# Nanobody substitutions at the surface of glycine cleavage system H protein

The nanobody covered a surface of the Bacillaceae glycine cleavage system H protein where glutamate-bearing strands lie beside a hydrophobic patch bordered by a helix. All structures and binding outcomes described here were predicted computationally, not measured.

Target sequence: MYHSKEHLWVKVDNSIATLGITDYAQSTLGEIVFLELPEVGTSTVKDASFGSIESVKITSELFSPINGQIVEVNTELEGSPELVNESPYDKGWLLKVKASNTEEIKELLNAEEYDNYVSKS

Starting nanobody: EVQLLESGGGEVQPGGSLRLSCAASGFTFSVSTMSWYRQAPGKQREWVSTIGLLGRTRYAESVKGRFTISRDNAKNTLYLQMSSLRAEDTAVYYCAKISSRLIDDGGVEHDYWGQGTLVTVKP

Predicted structure:
Amino acid sequence: MYHSKEHLWVKVDNSIATLGITDYAQSTLGEIVFLELPEVGTSTVKDASFGSIESVKITSELFSPINGQIVEVNTELEGSPELVNESPYDKGWLLKVKASNTEEIKELLNAEEYDNYVSKS
Amino acid sequence: EVQLLESGGGEVQPGGSLRLSCAASGFTFSVSTMSWYRQAPGKQREWVSTIGLLGRTRYAESVKGRFTISRDNAKNTLYLQMSSLRAEDTAVYYCAKISSRLIDDGGVEHDYWGQGTLVTVKP
Repeated sequence: MYHSKEHLWVKVDNSIATLGITDYAQSTLGEIVFLELPEVGTSTVKDASFGSIESVKITSELFSPINGQIVEVNTELEGSPELVNESPYDKGWLLKVKASNTEEIKELLNAEEYDNYVSKS
Repeated sequence: EVQLLESGGGEVQPGGSLRLSCAASGFTFSVSTMSWYRQAPGKQREWVSTIGLLGRTRYAESVKGRFTISRDNAKNTLYLQMSSLRAEDTAVYYCAKISSRLIDDGGVEHDYWGQGTLVTVKP
């Protein structure tokens, strides 16, 4: 599992990358009440915004860790946004993206590197 | 480079209407959350309205029912249709791209603002 400095996790299976926000990020944001995610077929650009997430505290943009094309969006989050809080790495996933270049994913943070990154904040 | 250029301001009588425009460039407009803010003389800048990438709109209570935010992604343009204007709506109106991060960890937050367009509601 890989991580971005913008607090998204990435799991890759056969060039399909699943994206979500980390447990650290969901706990810091608080209760998630709404998400605005793009449609299937939309392109993602590494380090560019692709959508927004709203908690009871704030609304924030979501930044893509990778370049690719969206192949699936988690529509359960429309009725159950709290899945991001309850199950950030499983039921709370956001997008599935067909990665343009899977080698760029290896440049992201592994679990130890991400833990070090957030502990220094 | 991000640029936001407002237009459409001017003088109007009470009860009148104006349509503000904001031409955007230097970023992917269609997936960005966009906002209008305003600043009356001697007051703090205040939030007016926000529109999300899928068209979800939100409004300050003081403008609900009178102002309509919209976007045209093909033209990279944000709009604010203002109607039933009142003296208290007199302000400089700003187009804004708010790029808030998930966590405020001392990293760079890049909020971008236009120069503003003046709206004056005359008696």

Numbering is sequential along each chain and follows no antibody scheme. Residues belong to the binder unless marked as the target's. Each variant was built on the incumbent, the best design so far, and its substitutions were carried forward only if it replaced that design.

## CDR2 packing and the CDR3 backbone

Variant 1 carried L54->F/S99->T/S100->T/R101->L. In CDR2, L54 had packed against target E36. In CDR3, S99 had grazed target E61, S100 had paired backbones with it, and R101 had formed a salt bridge with target E6. The calculation strongly disfavored the variant and gave no reliable pose. Leucine cannot pair with a carboxylate, so the lost salt bridge was one plausible cause.

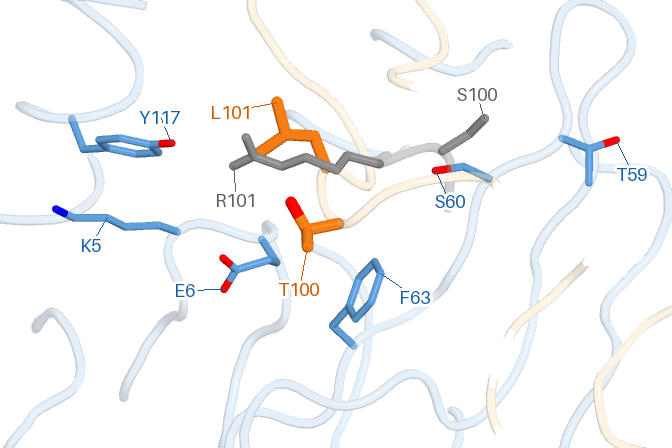
R101->L/S100->T near target E6, S60 and F63, with old side chains in gray, new ones in orange and target residues in blue. Here and below, any dashes link polar atoms that lie close in one sampled model; the text follows the consensus of the predictions, so the two can differ.

Variant 2 made L53->S/R58->Y in CDR2, where L53 had rested against target E36, P38 and G51 and R58 had brushed target E54 and T59. Binding was predicted to weaken greatly, and the binder could not be placed with confidence. A small, polar serine probably could not replace the leucine's packing, although the tyrosine may have contributed.

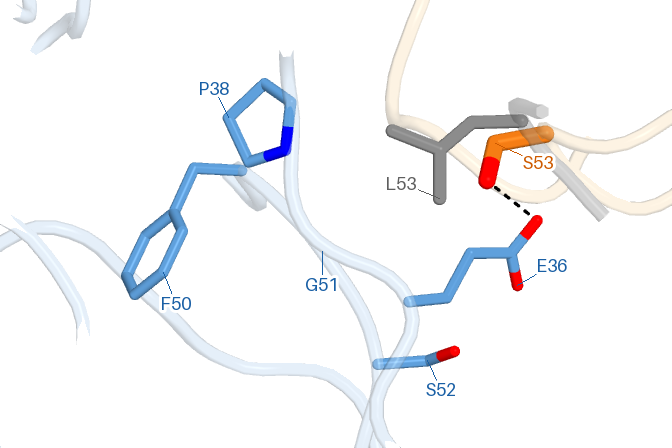
L53->S beside target E36, P38 and G51.

Variant 3, L53->I/D104->L/V108->P/H110->D, changed the same leucine and three CDR3 residues without persistent target contacts. It was disfavored by the calculation, and its pose was uncertain. Isoleucine's branching near the backbone may have fitted poorly, or the other substitutions may have reshaped CDR3.

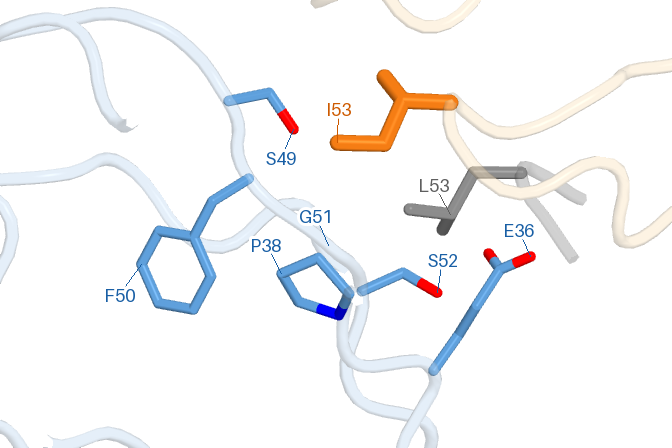
L53->I beside target E36, P38, F50 and G51.

Variant 4 combined T33->L/L54->F/S100->N/I103->G. T33 in CDR1 had lightly touched target S52 and E61, L54 and S100 had bonded to target E36 and E61, and I103 in CDR3 had lain against target H7, Y24, A25 and T28. The set was predicted to weaken binding. With no dependable pose, the contacts could not identify a cause.

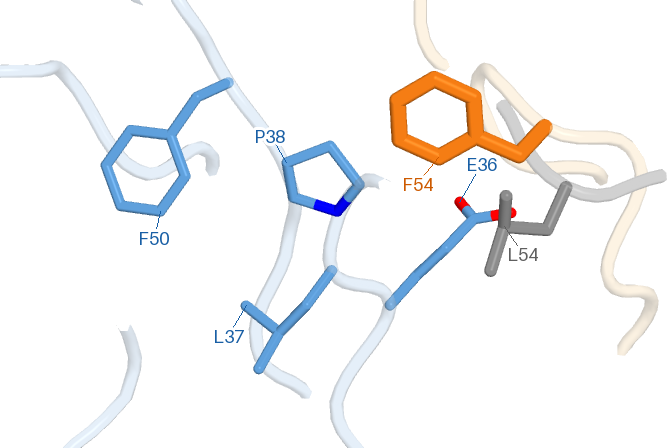
L54->F near target E36, L37, P38 and F50.

In variant 5, L53->M/S100->H/R101->S/I103->W replaced residues that had contacted target P38, E61, E6 and the helix, respectively. Predicted binding fell sharply, leaving no well-defined complex. Removal of the arginine's charge and crowding by the larger rings were both possible explanations.

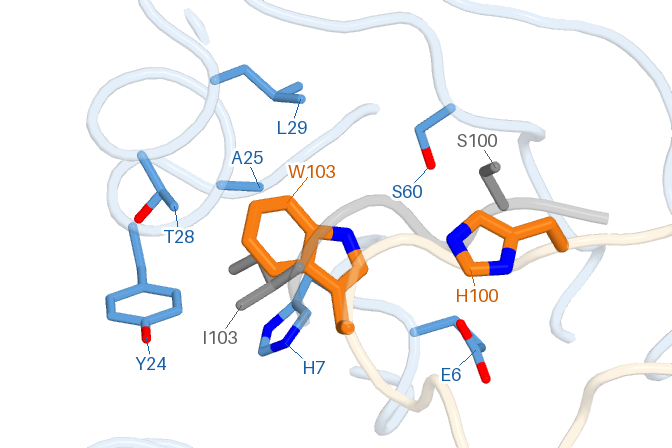
I103->W/S100->H near target H7, Y24, T28 and S60.

Variant 6 introduced L53->D/I98->V/R101->I/D105->P. Alongside the L53 packing and R101 salt bridge, I98 in CDR3 had grazed target E61, and D105 had hydrogen-bonded to target Y117. The calculation heavily disfavored it and yielded no trustworthy pose. An aspartate beside target E36 may have added charge repulsion to the loss of the salt bridge.

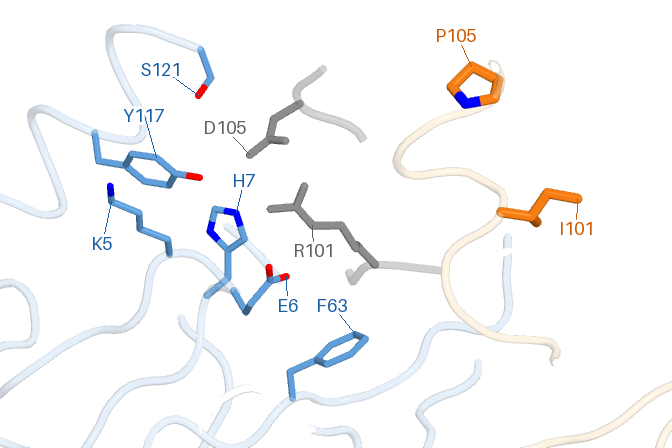
R101->I/D105->P, overlaid on the incumbent's pose, near target E6, F63 and Y117.

Variant 7 was L53->A/R56->G/I103->L/E109->Q. R56 in CDR2 had lain against target F34 and paired with target E54, L53 and I103 had supplied hydrophobic packing, and E109 in CDR3 had lacked a steady partner. Weaker binding was predicted, with an unresolved pose. Shortening both CDR2 side chains probably removed useful contact surface.

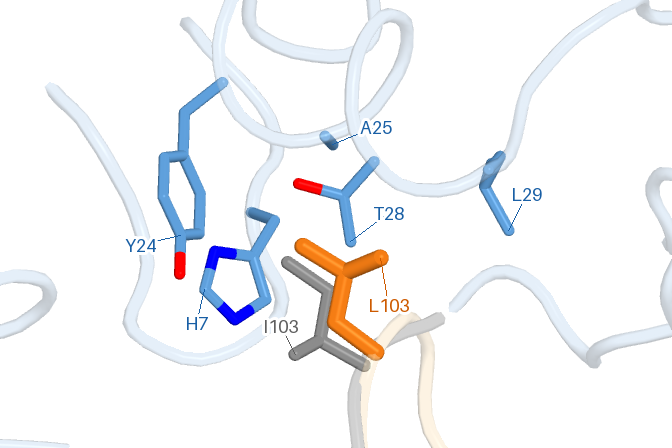
I103->L beside target H7, Y24, A25 and T28.

## CDR3 along the strand and helix

Variant 8 paired S100->N/E109->Q. S100 had held target E61 through its backbone, whereas E109 had made no lasting contact. The pair was predicted to strengthen binding and became the incumbent. N100 kept the backbone pairing and added a hydrogen bond to the backbone of target T59, while Q109 remained free. The asparagine's longer reach may have helped, as may removing a negative charge near an acidic target. Both substitutions had appeared separately in disfavored variants, a reminder that a combination's result need not apply to each member.

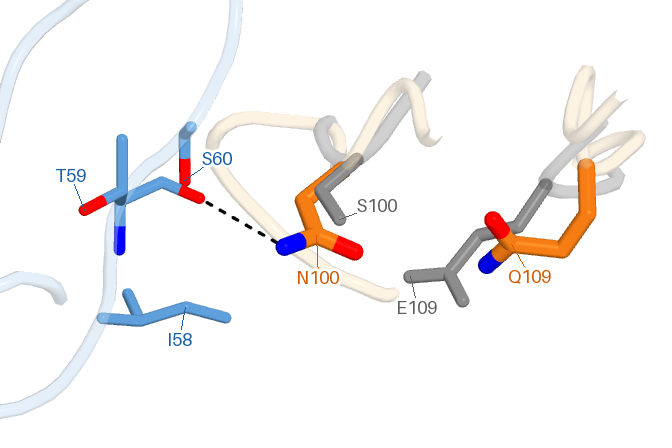
S100->N/E109->Q near target I58, T59 and S60.

Variant 9 carried R58->S/N100->R/L102->V/I103->M. R58 had brushed target T59, N100 had bonded to target T59 and E61, L102 had nestled among target H7, I21 and L62, and I103 had met the helix. A large loss of binding was predicted, without a credible pose. Valine may have been too short for the hydrophobic patch, and arginine too long to reproduce the asparagine's bonding.

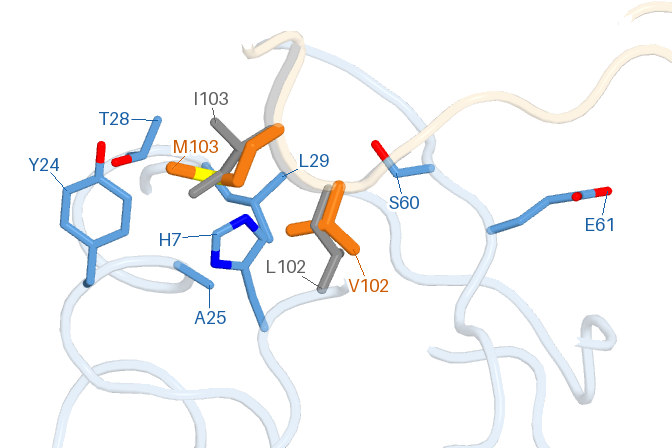
L102->V/I103->M near target H7, Y24, A25 and L29.

Variant 10, L54->F/R56->S/I103->G/D105->P, altered residues that had engaged target E36, E54, the helix and Y117, respectively. The calculation strongly disfavored it and settled on no clear binding geometry. Losing the R56 salt bridge or constraining CDR3 with P105 could have been responsible.

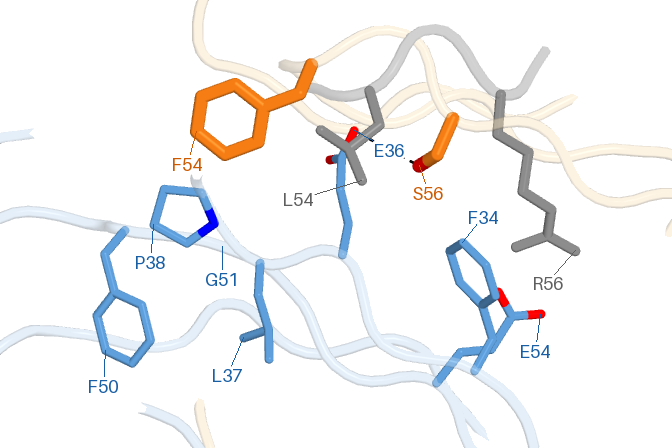
L54->F/R56->S near target F34, E36, P38 and E54.

Variant 11 made L54->F/S99->N/R101->L/I103->V. In this incumbent S99 had hydrogen-bonded to target E61, while the other three had retained their contacts with target E36, E6 and the helix. Binding was predicted to be much weaker, and the placement was unreliable. As in earlier variants lacking R101, target E6 presumably lost its charged partner.

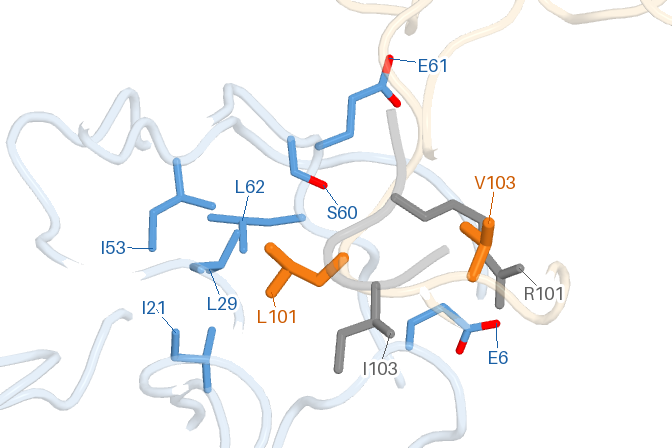
R101->L/I103->V near target E6, L29, S60 and L62.

## The strand edge and the flanks of CDR3

Variant 12 combined T33->V/L54->Y/G106->P/D111->Y. T33 had skimmed target S52 and E61, and L54 had met target E36 through packing and a backbone hydrogen bond. G106 and D111 in CDR3 had lacked stable contacts. The calculation favored this variant, which became the incumbent.

Y54 kept the backbone bond, packed against target L37 and hydrogen-bonded to that residue's backbone. P106 reached target T28, V33 made only light contacts, and Y111 had no steady partner. Elsewhere, R58 gained a salt bridge with target E54, I98 packed against target T59, and L53 exchanged its packing on target P38 and G51 for a backbone bond to target E36. N100 lost its bond to target T59. The gain probably reflected this broad readjustment and could not be assigned to one substitution.

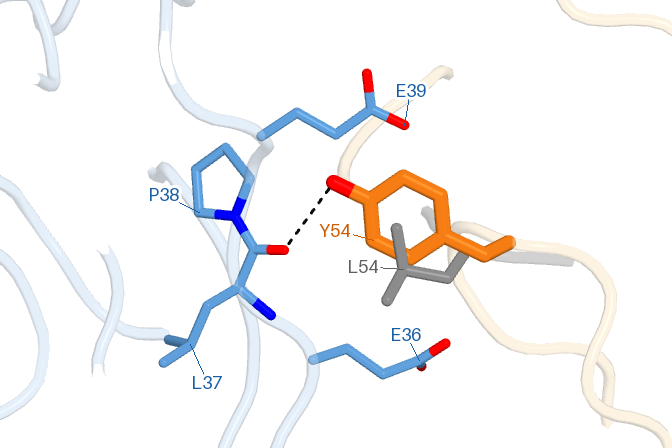
L54->Y beside target E36, L37, P38 and E39.

Variant 13, Y54->F/P106->D, changed the tyrosine bonded to target E36 and L37 and the proline resting on target T28. Predicted binding was essentially unchanged, and the incumbent stayed. F54 lost the hydrogen bonds but packed against target L37, P38 and E39, while D106 found no regular partner. This suggested that aromatic packing could suffice at position 54 and that the proline's contact was dispensable.

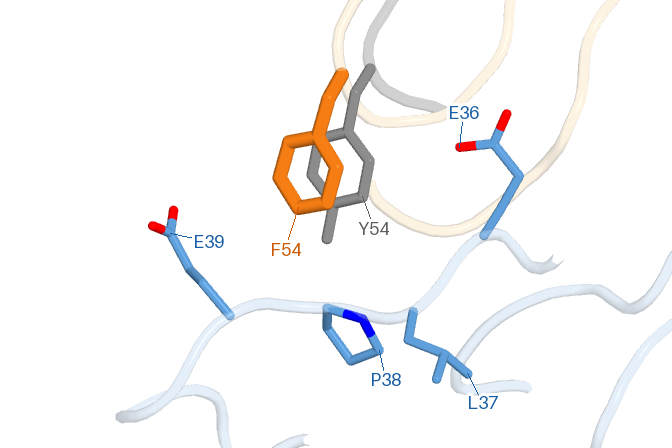
Y54->F beside target E36, L37, P38 and E39.

Variant 14 restored four starting residues through V33->T/N100->S/Q109->E/Y111->D. N100 had contacted target S60 and E61, and Q109 had by now come to lie against target I58 and bond to the backbone of target T59. V33 had touched the target lightly, and Y111 had stayed free. The reversions were predicted to weaken binding severely, and no convincing pose remained. The two amides may have secured CDR3 along the strand, and the restored carboxylates may have been repelled by the acidic target.

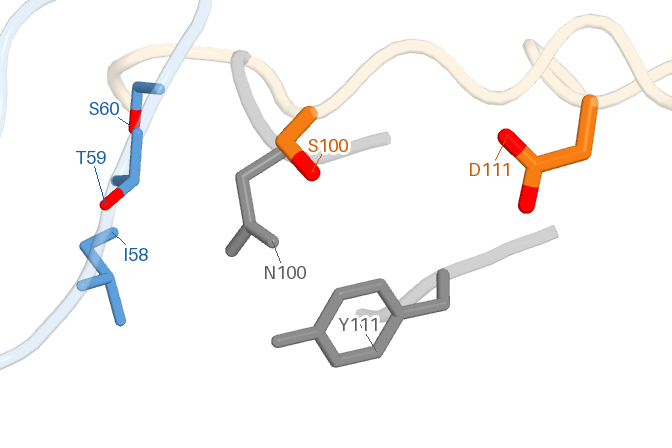
N100->S/Y111->D with target I58, T59 and S60.

## CDR1 and the rim of the interface

Variant 15 carried V31->S/Y54->F/R56->S/I103->G. V31 in CDR1 had packed against target S49 and F50, Y54 against target L37, and I103 against the helix, while R56 had paired with target E54. The variant was disfavored by the calculation. S31 and G103 made only glancing contacts, although F54 packed broadly and S56 hydrogen-bonded to target E36. The salt bridges from R56 to target E54 and from K97 to target E61 both disappeared, which may have outweighed the new bonds.

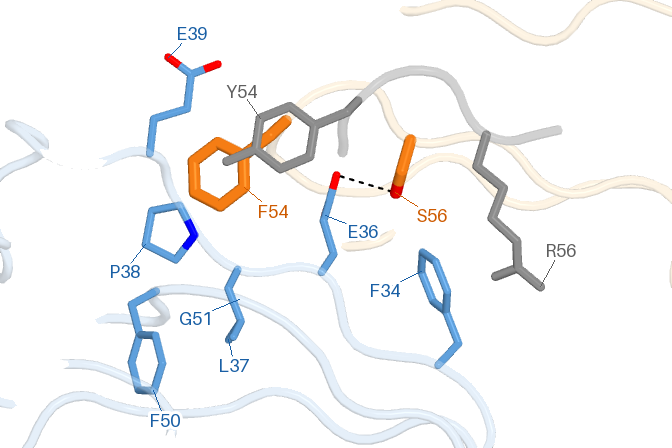
Y54->F/R56->S near target F34, E36, L37 and F50.

Variant 16 placed aromatic rings in CDR3 through P106->F/Q109->Y. P106 had touched target T28, and Q109 had engaged target I58 and T59. Much weaker binding was predicted, and the pose shifted. F106 had no stable contact, while Y109 stayed against target I58 without bonding to target T59. Y54 moved onto target P38 and F50, and R56 lost its salt bridge. Because the proline had been replaceable in variant 13, added bulk or the missing glutamine bond seemed a likelier cause than the loss of proline itself.

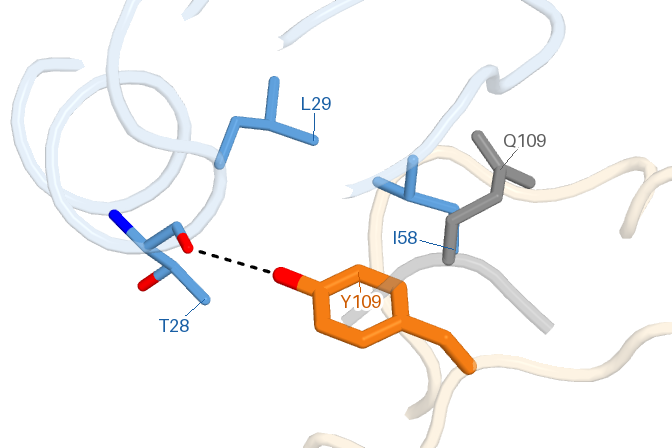
Q109->Y near target T28, L29 and I58, with the incumbent overlaid on the variant's pose.

Variant 17 was V31->T/S99->L/I103->G/H110->K. V31 had rested on target S49 and F50, S99 had grazed target E61, I103 had covered target H7 and the helix, and H110 had lacked a steady contact. The calculation strongly favored the variant, making it the incumbent.

T31 packed against target S49 and formed a backbone hydrogen bond to it. L99 and K110 had no persistent partners, and G103 only brushed target H7 and Y24. V33 gained packing on target T59 and a backbone bond to target E61, L53 moved its packing from target E36 to G51, and Y54 lost its bond to target L37. Closer seating of CDR1 may have helped, but the contacts did not fully explain so large a gain. I103->G had also occurred in three disfavored variants, so the isoleucine appeared dispensable here without glycine being shown to help.

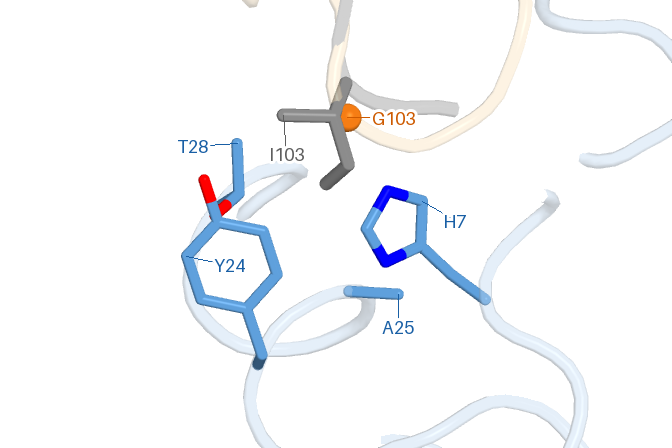
I103->G beside target H7, Y24, A25 and T28.

## The interface as a whole

Variant 17 was the best design overall, with a confidently modelled interface and far stronger predicted binding than the starting nanobody.

Final nanobody: EVQLLESGGGEVQPGGSLRLSCAASGFTFSTSVMSWYRQAPGKQREWVSTIGLYGRTRYAESVKGRFTISRDNAKNTLYLQMSSLRAEDTAVYYCAKILNRLGDDPGVQKYYWGQGTLVTVKP

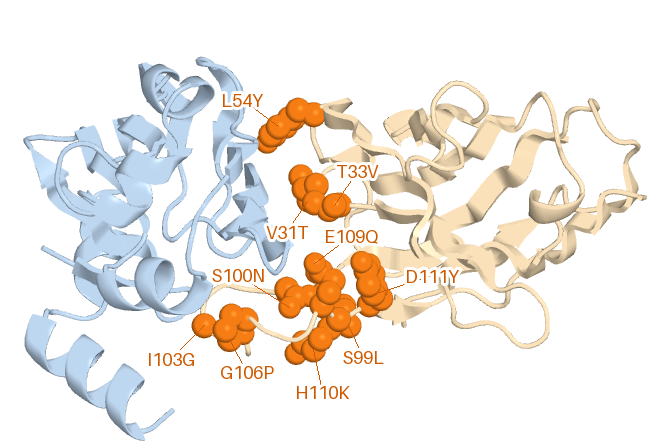
The final complex, with the target in pale blue, the binder in pale orange and side chains that differ from the start as orange spheres.

The predictions favored a binder that met the target's glutamates with positive side chains: R101 at target E6, R56 and R58 at target E54, and K97 at target E61. They favored leucine at position 53 against target G51, leucine at 102 in the patch formed by target H7, I21, A25, L29 and L62, and an aromatic ring at 54 over target L37 and P38. Hydrogen bonds involving backbone atoms tied these contacts together, from CDR2 to target E36, from the compact T31 and V33 to target S49 and E61, and from the amide residues N100 and Q109 to target E61 and T59.

Every variant that replaced L53, R56, R101 or L102 was disfavored, as were those placing aromatic rings at both 106 and 109 or restoring acids at 109 and 111. Since substitutions always came in groups, these are tendencies rather than isolated effects. On that evidence, the predictions favored keeping the salt bridges and both leucines, and avoiding added bulk or negative charge where CDR3 runs past target I58 and T59.